# Tuning an antibody against a plant RNase H-like domain

The target is a reverse transcriptase RNase H-like domain-containing protein from the lamiids, a group of flowering plants, and the sequence used here may be just one domain of it. The site lies mostly across its beta strands, with a helix and nearby loops also contributing.

Target sequence: MKPPVLVAPVPGRPLILYVAAQERSIGILFAQKNDEGKENALYYLSRTMMPNELKYSPIEKLCLALIFSIQKLKHYFQSHSIHLVSKANPLKYVMEKPVL

Starting antibody Fv: VH: QVQLKESGPGLVAPSQSLSITCTVSGFSLTDNNIHWVRQPPGKGLEWLGMMIMGRVENYNSALKSRLSISKDNSKSQVFLKMNSLQTDDTAMYYCASSSFDDDKGMEYWGQGTSVTVSS VL: DIVMTQSPSSLAMSVGQKVTMNCKSSQSLFLPLLGNNRLAWYQQKPGQSPKLLIYFASTRASGVPDRFIGSGSGTDFTLTISSVEAEDLADYFCQQYVNVLNTFGGGTKVEIK

Co-folded model of the target and the binder:
């Protein structure tokens, strides 16, 4: 069964990745600027956290969201530049924690 | 408790613009999703658009040239603007939220505001 | 855009009877990344705002009675009221929320005779 047809990203333009976390959920949004300079949403995912994830600190929850996006949407990371937007910088934390 | 309340002009003349305000409480507009939906009298529901994660707007493709959605985080308000109104834009207008913390569709709805487009 | 088609447009049932209504989408609503169907059902009683009944095609929202049963997958979905009650007089709408665009079906009006 075919998945739904979504707006395809324009090759060669950066994608914008928004990550967010709340008390018990994480969310990600991929967007891209169109020819008019406005952001078009490409893909949105969210999920509730597993019980062991609920105890993570706020920055760890943002790292979880970033890792979730890489695991689920690897092809975007392989095909485009990604500009990350987040309340805190989870990249710094992930680079310091090799077990992830 | 999440609450949403719409307020709008009630009566609008054809060719004018519509502005409706959705005031929310019980959650932050930052990182949450707000939808706009309308219902003409005696008819079904029509999705107009949304603001995703408080950041990116998407619109019904048939209406997007006439629509804009914006927000004011400090007032906890989301705004719908629709240009070039005609009588068939007469409807009940709702705002609704889809929960950020799970994927349940539109879990919370305002009570709606009636808009009549008439000379 | 994904087109949502509901049938029948209206029906009337006596209290205690089984009500079945259908929703068909022009594309699959199955999201492979999360493994569920992004189909919701809403109830709208006269003079009220819509109320979420079912999400993920078959999961009842909080406080929704057991008589409301969502089923189906892919492109074909069903809402069943196993034994209709007088308070179930309403319009019922399906809605796809696969991703960043949303579409409602045209609705099914349920009357109690």
């Amino acid at each position: 069964m075919k998945p739904p047809v979504l707006v395809a990203p324009v090759p060669g333009r950066p994608l914008i990745l928004y990550v967010a976390a709340q008390e018990r959920s994480i969310g990600i949004l991929f967007a891209q600027k169109n020819d008019e300079g406005k952001e078009n949403a490409l893909y949105y995912l969210s999920r509730t956290m597993m019980p062991n994830e609920l105890k993570y600190s706020p920055i760890e929850k943002l790292c979880l969201a970033l890792i979730f996006s890489i695991q689920k949407l690897k092809h975007y990371f392989q095909s485009h530049s990604i500009h990350l937007v987040s309340k805190a910088n989870p990249l710094k934390y992930v680079m310091e924690k090799p077990v992830l | 408790q999440v609450q949403l309340k719409e307020s709008g002009p009630g009566l609008v003349a054809p060719s004018q613009s519509l502005s409706i305000t959705c005031t929310v409480s019980g959650f932050s507009l930052t990182d949450n999703n707000i939808h706009w939906v309308r219902q003409p009298p005696g008819k079904g529901l029509e999705w107009l658009g949304m603001m995703i994660m408080g950041r990116v707007e998407n619109y019904n493709s048939a209406l997007k040239s006439r629509l804009s959605i914006s927000k004011d985080n400090s007032k906890s308000q989301v705004f719908l603007k629709m240009n070039s109104l005609q009588t068939d834009d007469t409807a009940m207008y709702y705002c609704a939220s889809s929960s950020f913390d799970d994927d349940k569709g539109m879990e919370y709805w305002g009570q709606g505001t009636s808009v009549t487009v008439s000379s | 855009d994904i087109v949502m088609t509901q049938s029948p447009s209206s029906l009337a049932m006596s209290v205690g009877q089984k009500v079945t209504m259908n929703c068909k989408s022009s594309q699959s609503l199955f999201l492979p990344l999360l493994g569920n169907n992004r189909l919701a059902w809403y109830q709208q009683k006269p003079g009220q705002s819509p109320k979420l009944l079912i999400y993920f095609a078959s999961t009842r929202a909080s406080g929704v009675p057991d008589r409301f049963i969502g089923s189906g997958s892919g492109t074909d979905f069903t809402l069943t009221i196993s034994s209709v009650e007088a308070e179930d007089l309403a319009d019922y709408f399906c809605q796809q929320y696969v991703n960043v665009l949303n579409t409602f079906g045209g609705g099914t009006k349920v009357e109690i005779k």

Numbering runs sequentially along each chain. Antibody residues are labelled heavy or light, and all others belong to the target. All structures and outcomes here are computed predictions, so real binding may differ.

At the start, the heavy chain's CDR-H2 and CDR-H3 loops cover the strands around Tyr18, Gly27 and Leu29, while the light chain reaches Tyr43 and the helix at Phe68 and Lys72.

## 1. Light Phe30 to Leu

Changing light Phe30 to Leu gives a poorer predicted binder than the starting design. This CDR-L1 ring has no consistent target contact, and the variant cannot be placed reliably, so contacts do not explain the loss.

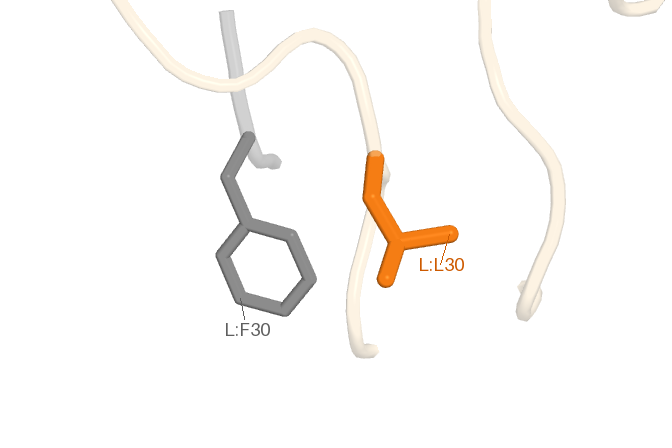
Light Phe30 to Leu, with the old side chain gray and the new one orange; target residues, blue in close-ups, are too distant to appear here. Each close-up shows one of several predicted models, with close polar atoms joined by dashes; the text follows the consensus of the predictions, so the two can differ.

## 2. Heavy Asn58 to Arg

Mutating heavy Asn58 to Arg makes a far poorer predicted binder. The CDR-H2 asparagine has no stable partner on the target, and the variant's position is uncertain. A long, charged side chain may be hard to accommodate here.

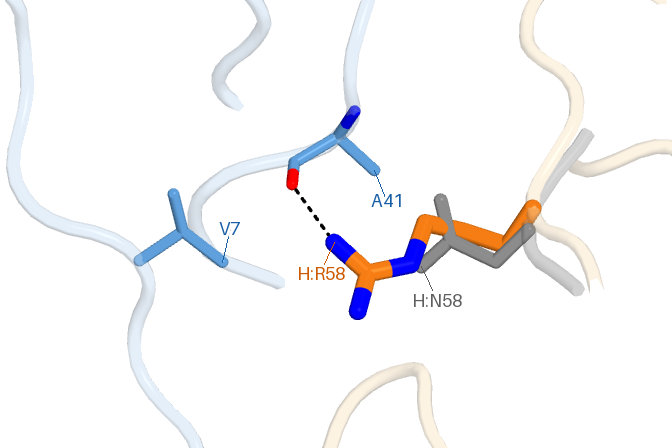
Heavy Asn58 to Arg, with target Val7 and Ala41.

## 3. Heavy Phe100 to Asn, light Leu33 to Phe

Together, heavy Phe100 to Asn and light Leu33 to Phe yield a far poorer predicted binder. Originally, the CDR-H3 ring rests on Ala20, Gln22, Ile26 and Gly27, while the CDR-L1 leucine meets Lys72 and Leu73. No dependable arrangement emerges for the variant. Losing the ring is a plausible cause, but either mutation could contribute.

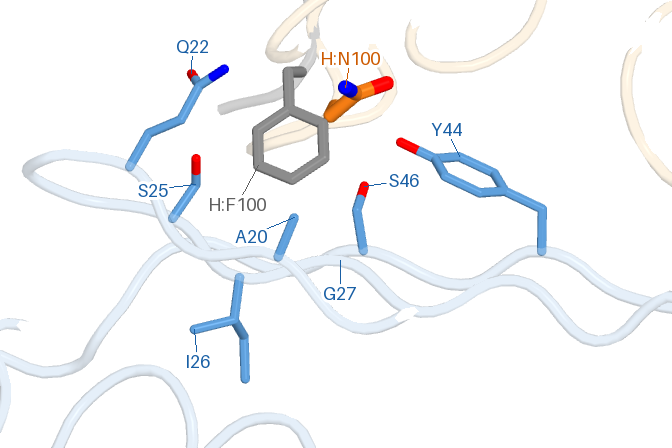
Heavy Phe100 to Asn, overlaid on the earlier design's pose, with target Ala20, Gln22 and Gly27.

## 4. Light Val98 to Ile

With light Val98 changed to Ile, the antibody is a better predicted binder, and the mutation is kept. Both CDR-L3 side chains touch Pro4, and isoleucine's extra carbon may fit that nonpolar ring more snugly. The gain comes despite heavy Asp103 losing its hydrogen bond to Ser46.

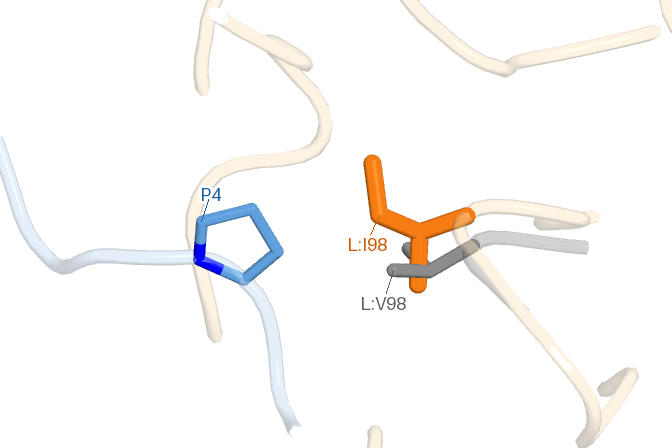
Light Val98 to Ile, beside target Pro4.

## 5. Heavy Asp101 to Thr

Heavy Asp101 to Thr produces a far better predicted binder, which becomes the best design so far. Going into this trial, the CDR-H3 aspartate only grazes Ser25, Ser46 and Thr48. Threonine settles against Ala20, Ala21, Gln22, Ser25, Ile26 and Gly27, and hydrogen bonds to Ser25.

Burying a charge is costly, so threonine's neutral mix of methyl and hydroxyl probably suits these strands better. Its neighbours adjust too: heavy Phe100 gains Ile28 and Leu29, and heavy Ser99 forms a backbone hydrogen bond to Tyr44. Meanwhile, CDR-H1 loses hydrogen bonds to Gln22, and heavy Ile52 leaves Tyr44.

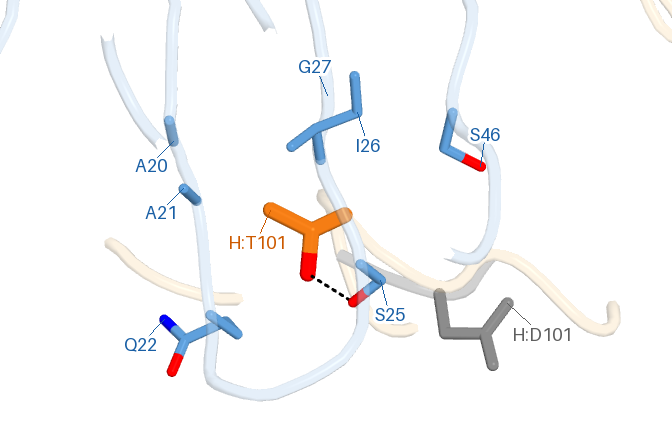
Heavy Asp101 to Thr, with the old binder overlaid on the new pose, near target Ala20, Ser25 and Gly27.

## 6. Heavy Asp103 to Asn, light Leu31 to Gln

Pairing heavy Asp103 to Asn with light Leu31 to Gln gives a better predicted binder, and both carry forward. In CDR-H3, asparagine still lies against Tyr44 and keeps the backbone hydrogen bond to Ser46, but lacks aspartate's hydrogen bond to Tyr44. In CDR-L1, where leucine only brushes Leu45, glutamine packs against it and hydrogen bonds to Tyr43. The new bond or the removed charge could help; this trial cannot separate them.

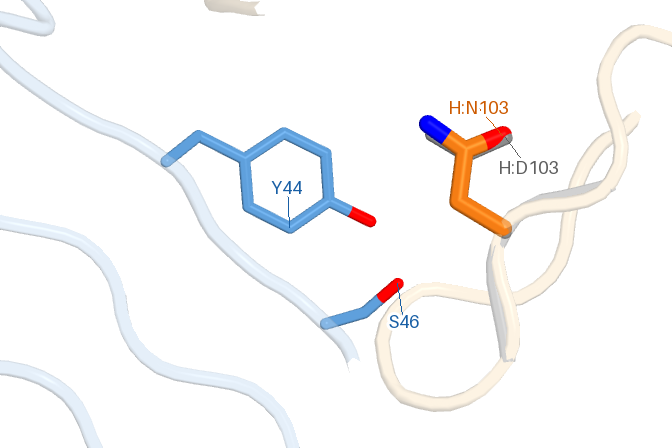
Heavy Asp103 to Asn, with target Tyr44 and Ser46.

## 7. Heavy Met53 to Leu

Switching heavy Met53 to Leu leaves predicted binding about the same, so methionine stays. Either CDR-H2 residue leans on Tyr18, suggesting that both supply adequate nonpolar surface. Added contacts elsewhere, including a backbone hydrogen bond between heavy Glu57 and Glu39, bring no clear benefit.

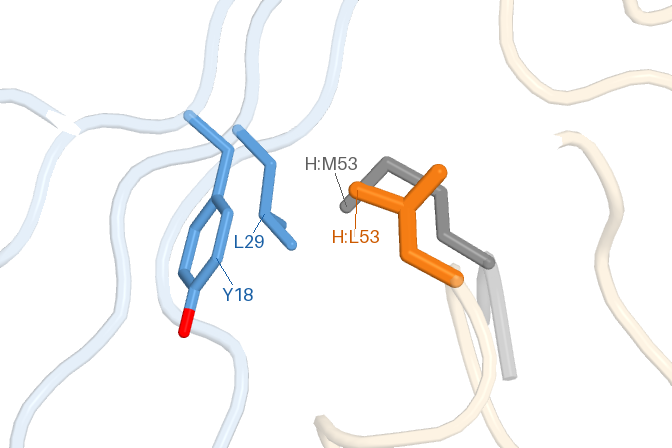
Heavy Met53 to Leu, with target Tyr18 and Leu29.

## 8. Heavy Asp102 to Asn, light Asn102 to Pro

Heavy Asp102 to Asn plus light Asn102 to Pro makes a comparable predicted binder, and neither is kept. The heavy position touches Ser25 before and after, while the light position stays without a regular partner. Nearby, light Asn99 lets go of Tyr43 and the Tyr44 backbone at no evident net cost.

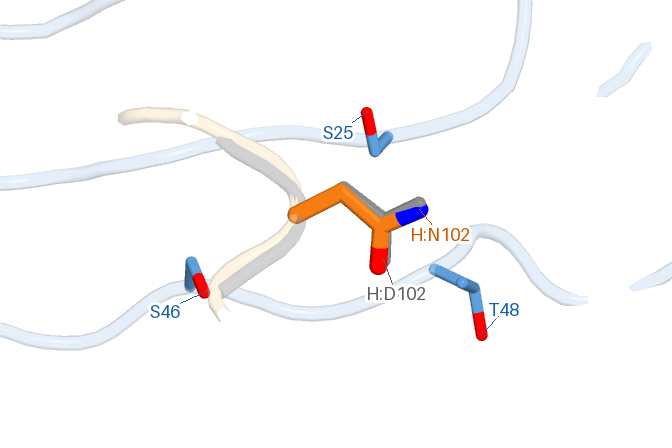
Heavy Asp102 to Asn, with target Ser25, Ser46 and Thr48.

## 9. Heavy Asp102 to Leu

A poorer predicted binder results from mutating heavy Asp102 to Leu. Leucine retains the Ser25 contact and adds Thr48, but heavy Thr101 loses Gly27. A greasy side chain may be ill suited to these hydroxyl-bearing residues, or may disturb its neighbour's fit.

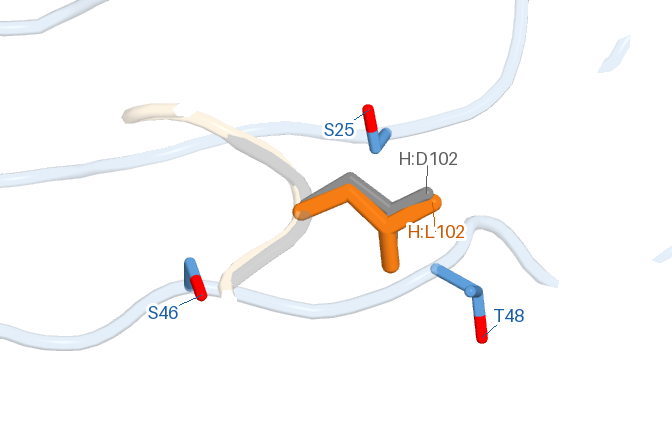
Heavy Asp102 to Leu, with target Ser25, Ser46 and Thr48.

## 10. Heavy Val56 to Arg

Changing heavy Val56 to Arg makes the antibody a far poorer predicted binder. The CDR-H2 valine nestles among Tyr18, Leu29, Glu39 and Ala41. Arginine adds a hydrogen bond to Tyr18 and a salt bridge to Glu39, but loses Ala41, and heavy Glu57's salt bridge to Lys38 breaks. The new polar bonds apparently cannot replace a compact hydrophobic fit.

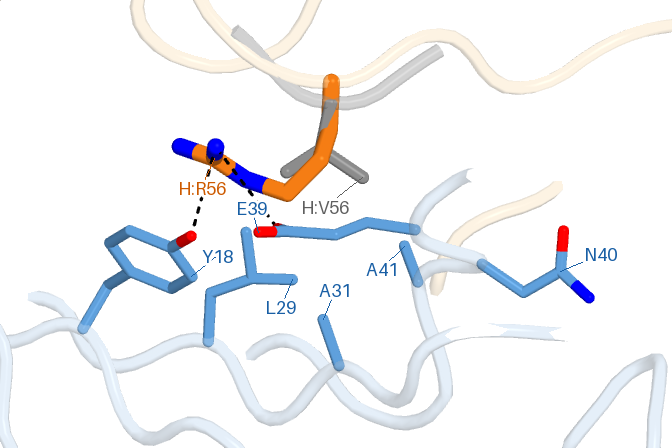
Heavy Val56 to Arg, among target Tyr18, Leu29, Glu39 and Ala41.

## 11. Heavy Ile34 to Val, heavy Ser99 to Arg

The variant combining heavy Ile34 to Val and heavy Ser99 to Arg is a far poorer predicted binder. Neither version of the CDR-H1 residue steadily engages the target. In CDR-H3, serine's backbone hydrogen bond to Tyr44 gives way to arginine lying against Gln22, and the loop sheds contacts with Gly27, Ser25 and Ser46. Arginine's bulk may distort the loop, though its effect is not isolated.

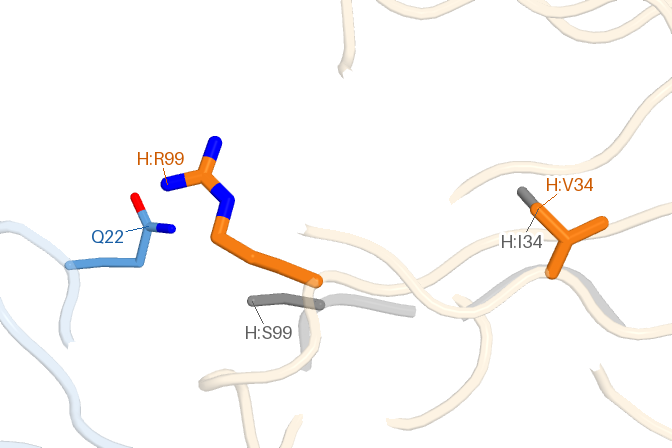
Heavy Ser99 to Arg and heavy Ile34 to Val, with target Gln22.

## 12. Heavy Asn103 to Ser, light Leu33 to Ile

Heavy Asn103 to Ser, alongside light Leu33 to Ile, gives a poorer predicted binder. Serine hydrogen bonds to Ser46 in place of the earlier backbone bond, but gives up the packing against Tyr44. Isoleucine keeps Lys72 and trades Leu73 for Leu45 and Phe68. Either the shorter side chain or the altered branching could be responsible.

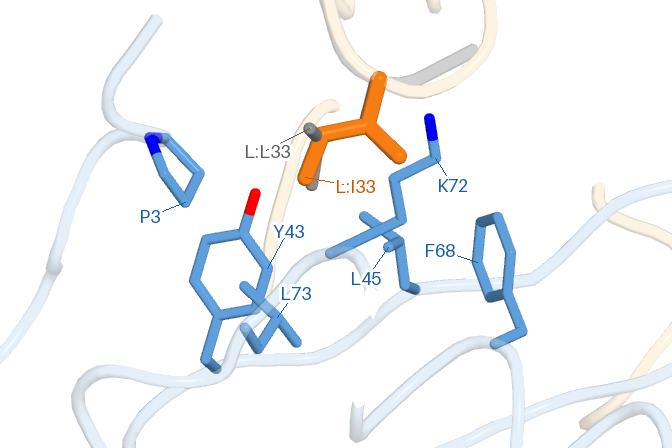
Light Leu33 to Ile, with target Leu45, Phe68, Lys72 and Leu73.

## 13. Heavy Asn58 to Ser, heavy Asp102 to Asn

After heavy Asn58 to Ser and heavy Asp102 to Asn, predicted binding is essentially unchanged, and neither is adopted. The first position still skims Ala41 and the second still meets Ser25, while heavy Glu57 gains backbone hydrogen bonds to Glu39 and Ala41. Heavy position 58 seems to accept a small polar residue more readily than trial 2's arginine.

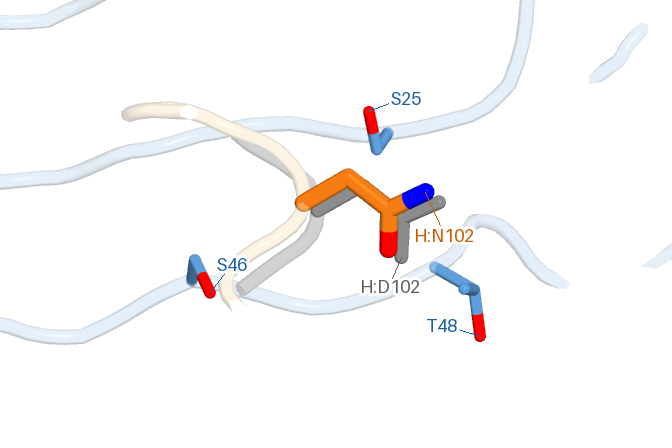
Heavy Asp102 to Asn, near target Ser25, Ser46 and Thr48.

## 14. Heavy Phe100 to Asp

Mutating heavy Phe100 to Asp yields a far poorer predicted binder. In the best design so far, phenylalanine covers Ala20, Gly27, Ile28, Leu29 and Tyr44. Aspartate preserves the backbone hydrogen bond to Tyr44 and bonds to Gln22, but all that packing disappears. A small, charged group is probably a bad match for this largely nonpolar patch.

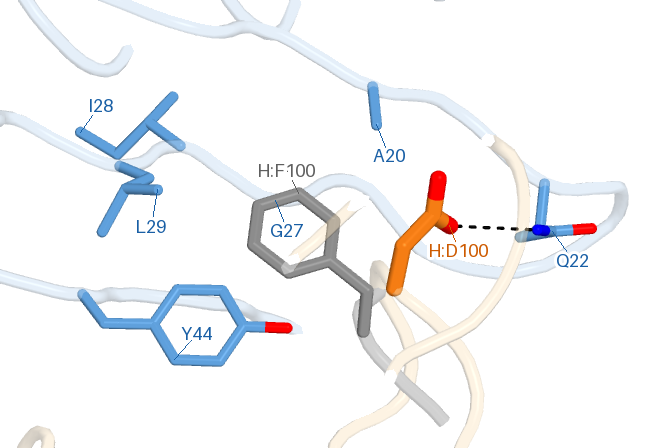
Heavy Phe100 to Asp, with target Gln22, Gly27, Leu29 and Tyr44.

## 15. Light Asn36 to Asp

Light Asn36 to Asp makes little difference to predicted binding and is not retained. Neither residue has a lasting target contact, which may be why this CDR-L1 position tolerates the charge.

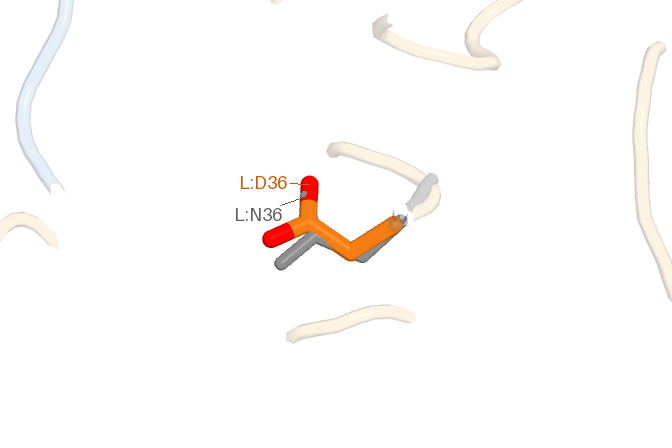
Light Asn36 to Asp, with no target residue near enough to show.

## 16. Heavy Asp102 to Asn

On its own, heavy Asp102 to Asn gives a similar predicted binder, so aspartate remains. The Ser25 contact persists, and CDR-L3 picks up contacts with Pro4 and Leu6 to no clear effect. As trials 8 and 13 suggest, the negative charge looks dispensable.

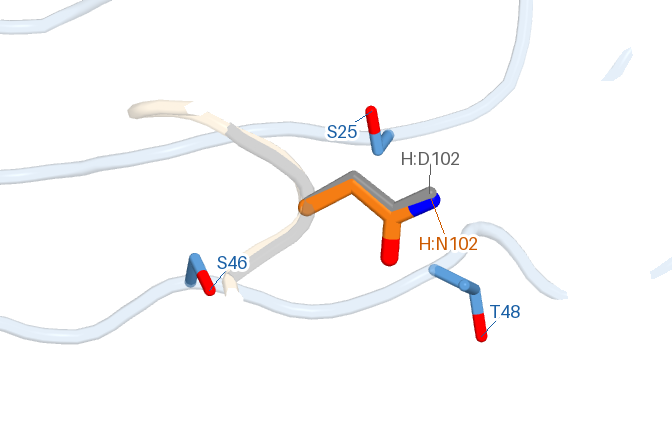
Heavy Asp102 to Asn, beside target Ser25, Ser46 and Thr48.

## 17. Heavy Glu57 to Ile

With heavy Glu57 changed to Ile, predicted binding holds level, and the mutation is set aside. The salt bridge to Lys38 gives way to glancing contact with Glu39 and Asn40, while light Leu34 gains Leu45. That bridge may contribute little, as is common when water competes for the charges.

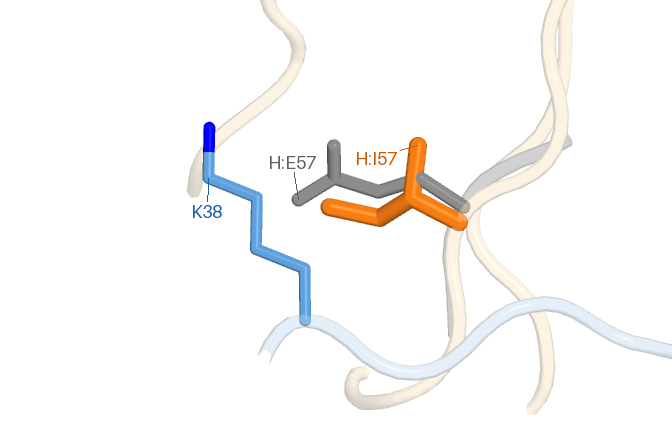
Heavy Glu57 to Ile, with target Lys38.

## 18. Heavy Phe100 to Tyr

Heavy Phe100 to Tyr results in a far poorer predicted binder. The ring still meets Ala20, Gly27 and Tyr44 but loses Ile28 and Leu29, and the backbone hydrogen bond moves from Tyr44 to Ser46. Heavy Ser99 and heavy Asn103 lose their backbone hydrogen bonds too. The patch seems unable to take the added hydroxyl without shifting the loop.

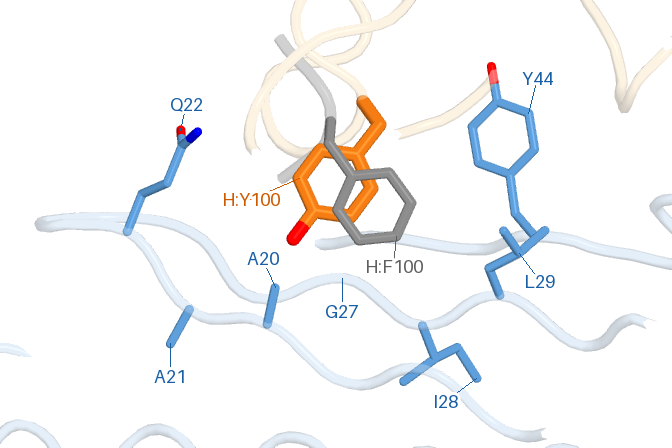
Heavy Phe100 to Tyr, with target Gly27, Ile28, Leu29 and Tyr44.

## The overall best design

The design from trial 6 is the overall best and a far better predicted binder than the start, with a confidently modelled interface. It carries heavy Asp101 to Thr, heavy Asp103 to Asn, light Leu31 to Gln and light Val98 to Ile.

Final sequence: VH: QVQLKESGPGLVAPSQSLSITCTVSGFSLTDNNIHWVRQPPGKGLEWLGMMIMGRVENYNSALKSRLSISKDNSKSQVFLKMNSLQTDDTAMYYCASSSFTDNKGMEYWGQGTSVTVSS VL: DIVMTQSPSSLAMSVGQKVTMNCKSSQSLFQPLLGNNRLAWYQQKPGQSPKLLIYFASTRASGVPDRFIGSGSGTDFTLTISSVEAEDLADYFCQQYINVLNTFGGGTKVEIK

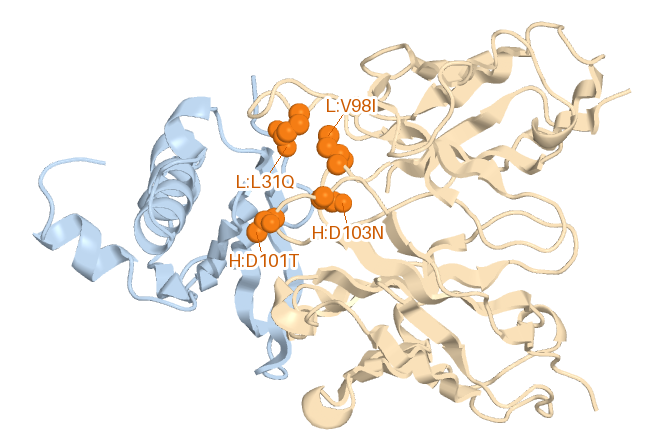
The whole final complex, with the target pale blue, the binder pale orange and side chains that differ from the start as orange spheres.

## What this target wants

The predictions favor a CDR-H3 fitted closely to the strands, with phenylalanine at heavy 100 over Gly27, Ile28 and Leu29, and small, neutral threonine at heavy 101 against Ala20 and Ser25. Backbone hydrogen bonds to Tyr44 and Ser46 accompany that fit. In CDR-H2, they favor compact, nonpolar valine at heavy 56, with methionine or leucine at heavy 53 against Tyr18.

On the light chain, isoleucine is preferred to valine at 98. Glutamine at light 31 and asparagine at heavy 103 are supported as a pair. Heavy 102 accepts aspartate or asparagine, and heavy 57 appears not to need its salt bridge.

The predictions argue against aspartate or tyrosine at heavy 100, leucine at heavy 102 or light 30, and arginine at heavy 56, heavy 58 and possibly heavy 99. Above all, they disfavor trading snug nonpolar packing on the strands for an extra hydrogen bond or salt bridge.